# Side-chain swaps in an antibody against a tetratricopeptide repeat protein

A surface that mixes hydrophobic and charged side chains poses a chemical problem: a binder must cover the former without stranding the latter away from water or a polar partner. This site, on a tetratricopeptide repeat family protein from Synechococcales, spreads leucines, valines and charged residues across helices and loops. All structures and binding effects described here come from computation, not experiment.

Target: MKASSCLEDLNLQRLDKALDHCNAVVVSHPGNPVPLTDRSLIQTLMGRDEEACADVSQALSLLKDQNKSRDPLLEHELDVRQQSCKQRDTMAGNG

Starting antibody Fv: VH: EVQLVESGGGLVQPGRSLTLSCGASGFLFIIYGMHWVRQAPGKGLEWVSGISALGDDIGYADSVKGRFIISRDNAKNSLYLHMRSLTAEDTALYYCAKGEKYYYSSRSTFAYWGQGTLVTVSS VL: QSVLTQPPSVSAAPGQKVAISCSGSTSNIGALPVSWYQQFPGTAPKLLLYDNDERPSGIPDRFSGSKSGTSATLGITGLQTGDEAVYFCSTFDDILFAFLFGGGTKLTVL

The two are predicted to dock like this:
Amino acid sequence: MKASSCLEDLNLQRLDKALDHCNAVVVSHPGNPVPLTDRSLIQTLMGRDEEACADVSQALSLLKDQNKSRDPLLEHELDVRQQSCKQRDTMAGNG
Amino acid sequence: EVQLVESGGGLVQPGRSLTLSCGASGFLFIIYGMHWVRQAPGKGLEWVSGISALGDDIGYADSVKGRFIISRDNAKNSLYLHMRSLTAEDTALYYCAKGEKYYYSSRSTFAYWGQGTLVTVSS
Amino acid sequence: QSVLTQPPSVSAAPGQKVAISCSGSTSNIGALPVSWYQQFPGTAPKLLLYDNDERPSGIPDRFSGSKSGTSATLGITGLQTGDEAVYFCSTFDDILFAFLFGGGTKLTVL
């Protein structure tokens, strides 16, 4: 299965099936930030924000280890999501 | 079938504001980045703005930064461009274009385009 | 003036071939993939090539792409009068953090 296949034929009525498929893609491609990025989107759509933020952090860590080569838009998008995750934690802490 | 339908263009005076809309159908809107691209009459293409699937990553061309705001409503499958402080240089046909998945890529493509909505900025 | 430079026009006879160049820099064509768009008068642009040399479904193999260093080329063989259009290259620039289009090349088949 390809590293980019998590979101192929995604069905909003079957997000659990999409998540199961993407879990297998993540396991098949260790060290690749792409399936983690895709899984974070599925988890966000399911309302699983803490799990989505964990995948964002792991994907960023993997990009850092790869010496940040040729994917500046992916890195930027993940940085933005990480800031949103930090803002969510801050707002919850102020409650 | 992928369909993108822009609306909201028209004739406006300099300094005024205008909001463009784009209705999308035929694809799962919420997993794709979306863009506005404009073309002045008789001129080439200029990327104006883009927004990620979740709406959390936004880019603007330098020529419109601080004046234009892109947004999306994923529940309505709709993309918006709010334009302020319009000048004659903003006169163009504005296209809505479907981008790539939120993860970018290596494929900087605009696979599907609407037919455009015309904005004319004139006294 | 476009950051991505294309010749303003090219021409060739039916059945012949033509190459349309797109010149950029290390922050754009040199680092990121190139796409090409075809635009007929009065219509929206149409994706012709992506990822430097990939053809979407429905685009015949007489359209081809290549890239070397900071330059990209669209090749068209077996020219037909229906190929008369404006052709734009496009890519992302990782310093400007913006998508770019070339200025466009008008192809005339005569």

The prefixes H: and L: mark the antibody's heavy and light chains, each numbered sequentially; unprefixed residues belong to the target. Every variant is made from, and compared with, the best design so far, called the working design.

Variant 1. Once tyrosine is put in place of H:Ile30 and methionine in place of L:Phe97, the predicted interaction is severely undermined. The isoleucine, in CDR-H1, lies against Leu12 and Leu45, and the phenylalanine, in CDR-L3, against Leu73 and His76. With both hydrophobic contacts altered, no reliable binding arrangement emerges, and neither swap can be singled out.

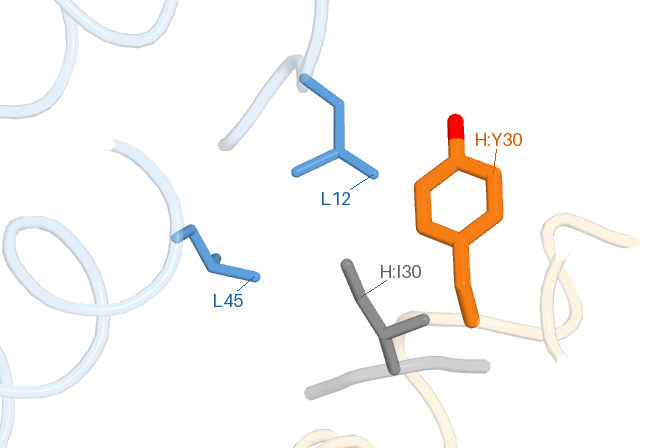
Tyrosine in place of H:Ile30 near Leu12 and Leu45, with the old side chain gray, the new one orange and target residues blue. Here and below, any dashes link polar atoms that lie close in one sampled model; only those that persist from model to model count as bonds in the text.

Variant 2. With serine in place of L:Phe97, the antibody is predicted to be a far worse binder than the working design. Again the complex cannot be modelled with confidence. A small, polar serine presumably cannot supply the broad nonpolar face that the ring offers Leu73 and His76.

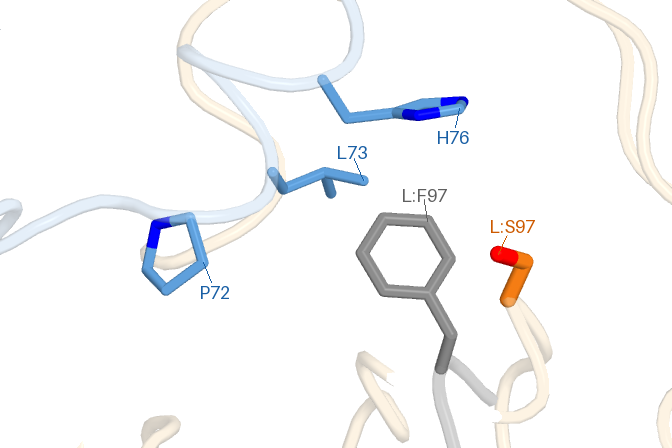
Serine in place of L:Phe97, with Pro72, Leu73 and His76.

Variant 3. The binder with tyrosine in place of L:Phe97 and tryptophan in place of L:Phe99 is expected to underperform the working design badly. The tyrosine keeps His76 but loses Leu73, while neither residue at L:99 touches the target consistently. The antibody shifts: H:Tyr103 gains a hydrogen bond to Arg81, but H:Lys101 loses its bond to the Ser4 backbone and H:Tyr102 leaves Thr37. Either enlarged side chain could be responsible.

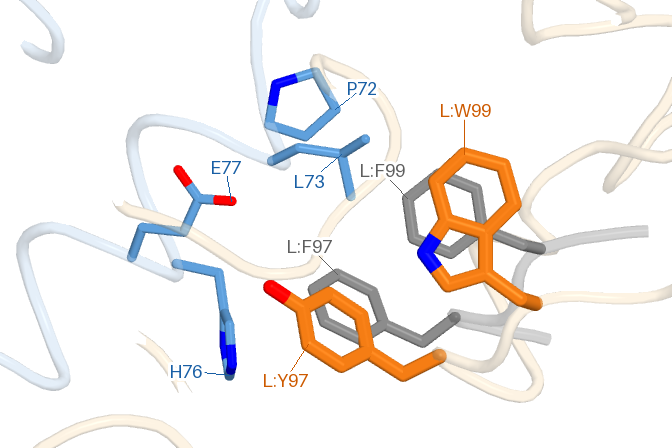
Tyrosine in place of L:Phe97 and tryptophan in place of L:Phe99, with Pro72, Leu73, His76 and Glu77.

Variant 4. Asparagine in place of H:Leu28, with aspartate in place of H:Gly55, gives a worse predicted binder. In CDR-H1, hydrophobic contact with Leu10 and Leu12 gives way to a hydrogen bond to the Leu10 backbone, and the bond from H:Lys101 to Ser4 disappears. An exposed hydrogen bond may be poor payment for uncovering leucines. Position H:55 makes no lasting contact with either side chain, but removing its glycine could also strain CDR-H2.

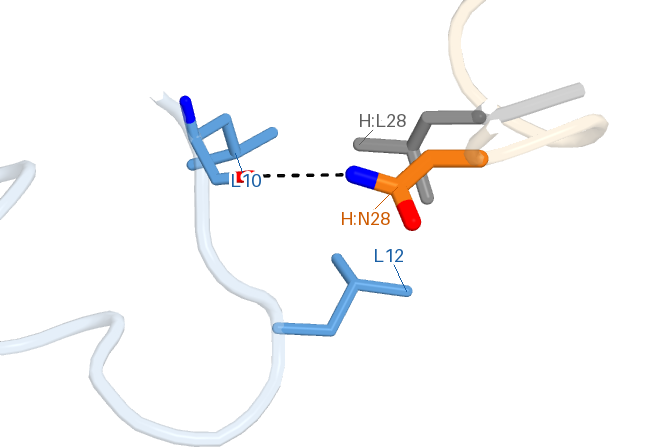
Asparagine in place of H:Leu28, with Leu10 and Leu12.

Variant 5. Following the introduction of tyrosine in place of H:Asp57, the complex shows improved predicted binding. The aspartate, in CDR-H2, hydrogen-bonds to His76 and touches Val80. Tyrosine gives up that bond but spreads across Leu73, His76, Glu77 and Val80. Elsewhere, H:Asp56 meets Arg81, H:Tyr103 meets Leu74, and H:Ser105 hydrogen-bonds to Asp71. The gain plausibly comes from covering more of the helix while removing a negative charge near Glu77. This variant becomes the working design.

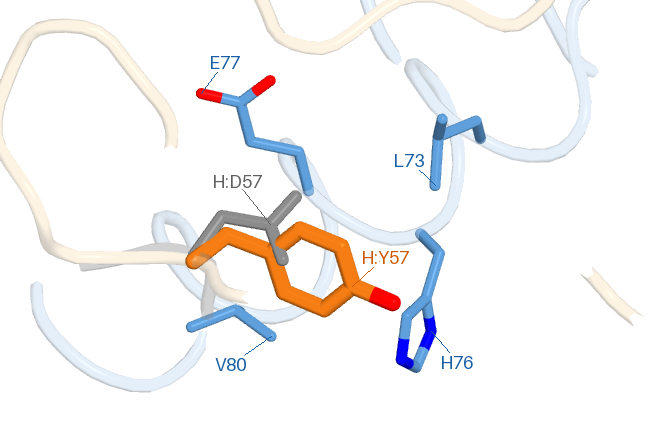
Tyrosine in place of H:Asp57, with Leu73, His76, Glu77 and Val80.

Variant 6. Tryptophan in place of H:Leu54 seems to diminish predicted affinity sharply. The leucine, also in CDR-H2, rests on Leu41, and tryptophan extends that contact to Thr44 and Leu45. However, H:Asp56 loses its salt bridge with Arg81, and H:Tyr57 loses Glu77. The bulky indole probably gains its own contacts by displacing its neighbours.

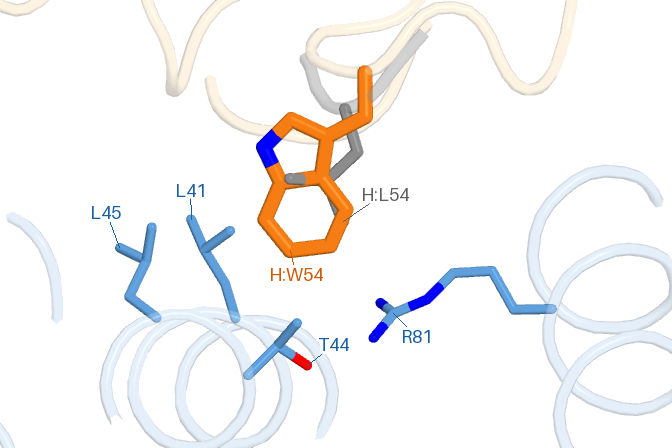
Tryptophan in place of H:Leu54, with Leu41, Thr44, Leu45 and Arg81.

Variant 7. Once isoleucine is put in place of H:Tyr104, the modelled interaction is essentially preserved. At this CDR-H3 position, both residues touch Leu73 and hydrogen-bond to Glu77 through their own backbone. A backbone bond can survive a change of side chain, and either hydrophobic group apparently suits Leu73. The working design keeps tyrosine.

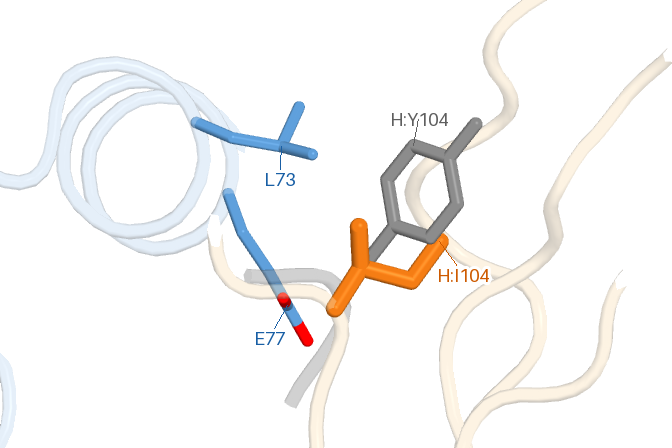
Isoleucine in place of H:Tyr104, with Leu73 and Glu77.

Variant 8. With asparagine in place of H:Ser105, the antibody is expected to bind less well than the working design. The serine hydrogen-bonds to Asp71 in a target loop, whereas asparagine only grazes Asp71, Leu73 and Leu74. Contact between H:Asp56 and Arg81 also diminishes. Both side chains can donate hydrogen bonds, so the longer amide probably has the wrong geometry.

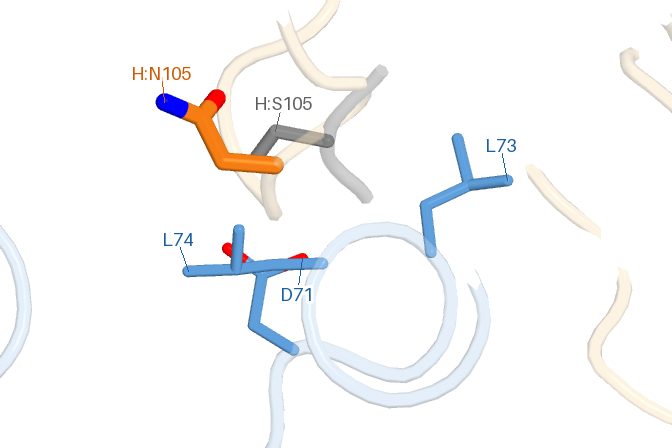
Asparagine in place of H:Ser105, with Asp71, Leu73 and Leu74.

Variant 9. The binder with glycine in place of H:Tyr102 and histidine in place of H:Tyr103 is predicted to outbind the working design. The tyrosine at H:102 touches Leu41 and hydrogen-bonds to Arg81; glycine merely skims Leu7, Asp38 and Leu41. Histidine retains its predecessor's contact with Leu74 and adds Val34 and Thr37, while H:Lys101 gains Leu7 and H:Tyr104 gains contact with Glu77. Less bulk and more backbone freedom may let CDR-H3 settle against the helices, although the swaps cannot be credited separately. Both enter the working design.

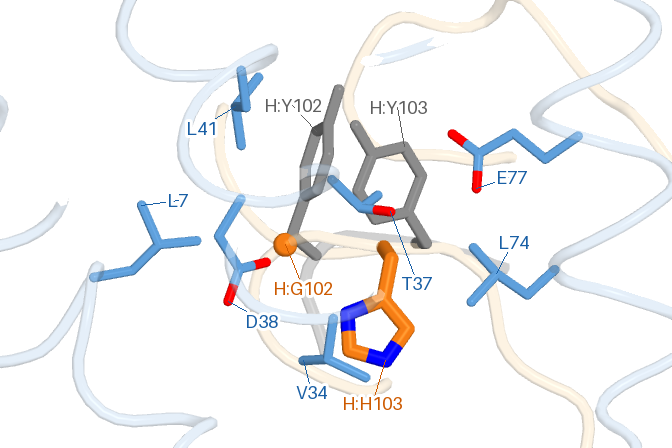
Glycine in place of H:Tyr102 and histidine in place of H:Tyr103, with target residues including Val34, Thr37, Leu41 and Leu74.

Variant 10. Isoleucine in place of H:Asp56, with proline in place of H:Lys101, yields weaker computed binding. Isoleucine touches Val80 and Arg81 and removes a like-charge encounter with Glu77, but forfeits the salt bridge to Arg81. Proline, like lysine, contacts Leu7, while H:Ile30 loses Leu45. The cost could lie in the missing charges or in proline's constraint on CDR-H3.

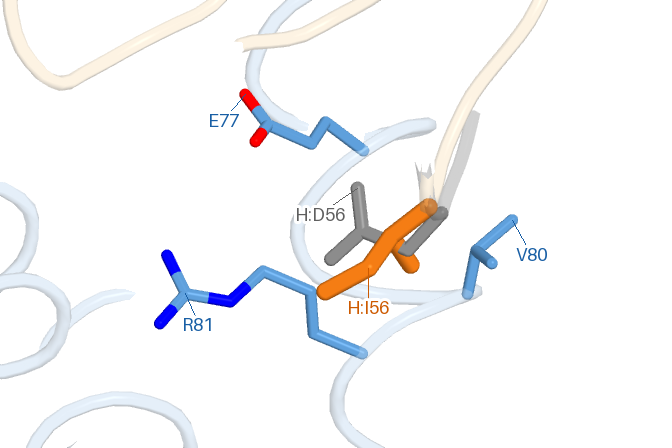
Isoleucine in place of H:Asp56, with Glu77, Val80 and Arg81.

Variant 11. Following the introduction of proline in place of H:Ala53, predicted binding is about unchanged. Alanine has no regular target contact, and proline only brushes Glu77. H:Ser52 gains contact with Glu77 as H:Ile30 loses Leu12. This CDR-H2 position appears to tolerate a rigid residue without profiting from it, and alanine stays.

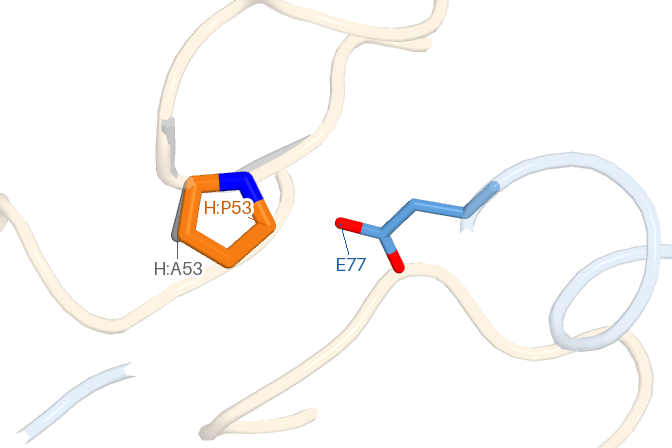
Proline in place of H:Ala53, with Glu77.

Variant 12. Glycine in place of H:Glu100, with phenylalanine in place of H:Ser108, seems to lower modelled affinity. Neither position has a stable target contact before or after. Yet between them in CDR-H3, H:Tyr104 loses some contact with Glu77, H:Ser105 its bond to Asp71, and H:Ser106 its contact with Pro72. One or both flanking residues may help to hold the loop in shape.

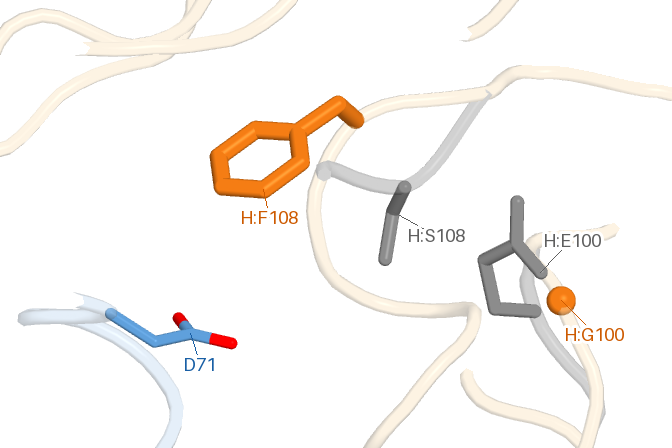
Glycine in place of H:Glu100 and phenylalanine in place of H:Ser108, with Asp71.

Variant 13. Once tyrosine is put in place of H:Asp56, the predicted interaction stays about as strong. The salt bridge to Arg81 goes, but so does the repulsion from Glu77, and the ring lies against Arg81 and Ser84. H:Ile30 loses Leu12. Gains and losses may cancel, which suggests that the salt bridge is replaceable and need not explain variant 10. Aspartate is retained.

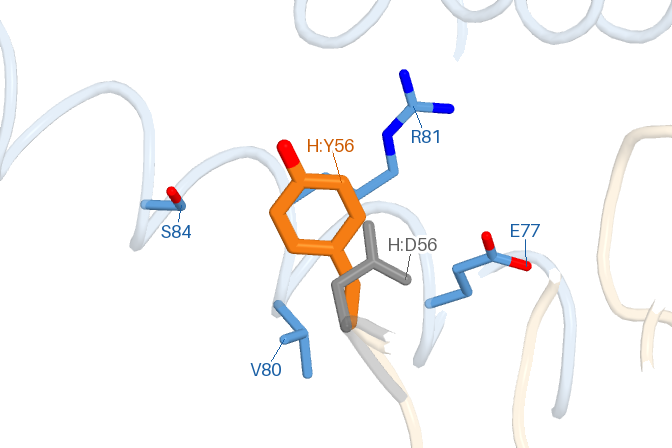
Tyrosine in place of H:Asp56, with Glu77, Val80, Arg81 and Ser84.

Variant 14. With lysine in place of H:Ser106 and tryptophan in place of L:Leu32, the antibody is a far worse predicted binder. The serine bonds to Asp71 through both backbone and side chain and touches Pro72; the leucine, in CDR-L1, lightly meets Arg70 and Pro72. The variant has no dependable modelled complex. Either larger residue might crowd this target loop, even though lysine's charge complements Asp71.

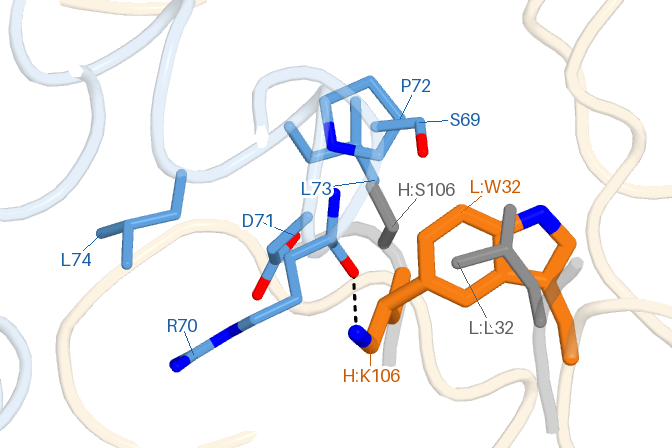
Lysine in place of H:Ser106 and tryptophan in place of L:Leu32, with target residues including Arg70, Asp71 and Pro72.

Variant 15. The binder with tyrosine in place of H:Ser52 and arginine in place of H:Lys101 is predicted to fall far short of the working design. Where serine scarcely reaches Glu77, tyrosine lies against it and hydrogen-bonds to His76. Arginine keeps Leu7 and bonds to the Ser4 backbone. H:His103 gains a bond to Glu77, while H:Asp56 moves from Arg81 toward Val80 and H:Tyr57 loses Leu73. Disturbance of CDR-H2 may contribute, but the contacts do not readily explain so large a loss.

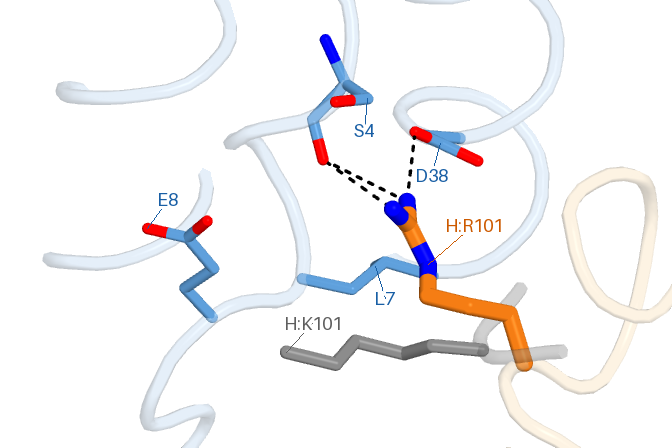
Arginine in place of H:Lys101, with Ser4, Leu7, Glu8 and Asp38.

The best design overall is variant 9, which carries H:Tyr57, H:Gly102 and H:His103. It is predicted to bind far better than the starting antibody, with a confidently modelled interface.

Final design: VH: EVQLVESGGGLVQPGRSLTLSCGASGFLFIIYGMHWVRQAPGKGLEWVSGISALGDYIGYADSVKGRFIISRDNAKNSLYLHMRSLTAEDTALYYCAKGEKGHYSSRSTFAYWGQGTLVTVSS VL: QSVLTQPPSVSAAPGQKVAISCSGSTSNIGALPVSWYQQFPGTAPKLLLYDNDERPSGIPDRFSGSKSGTSATLGITGLQTGDEAVYFCSTFDDILFAFLFGGGTKLTVL

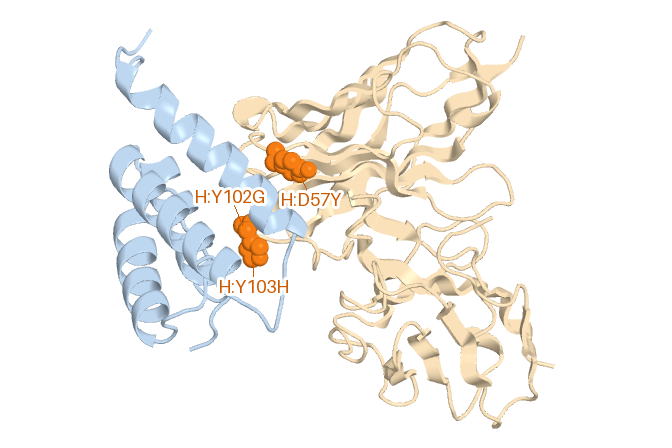
The whole final complex, with the target pale blue, the antibody pale orange and side chains that differ from the start as orange spheres.

For this target, the predictions favor hydrophobic cover around Pro72, Leu73 and His76: phenylalanine at L:97 and tyrosine at H:57, with either tyrosine or isoleucine at H:104. They favor keeping aliphatic side chains at H:28, H:30, H:31 and H:54 against Leu10, Leu12, Leu41 and Leu45, although only H:54 is tested alone. In CDR-H3, they prefer glycine and histidine together at H:102 and H:103, where histidine reaches Val34, Thr37 and Leu74, and small hydrogen-bonding serines at H:105 and H:106 facing Asp71. Arg81 accepts either aspartate or tyrosine at H:56.

The predictions discourage a small polar residue at L:97, tryptophan at H:54 and asparagine at H:105. More tentatively, because the evidence comes from paired swaps, they warn against adding bulk beside the Asp71 loop, altering the flanks of CDR-H3, and making new contacts at the expense of established ones.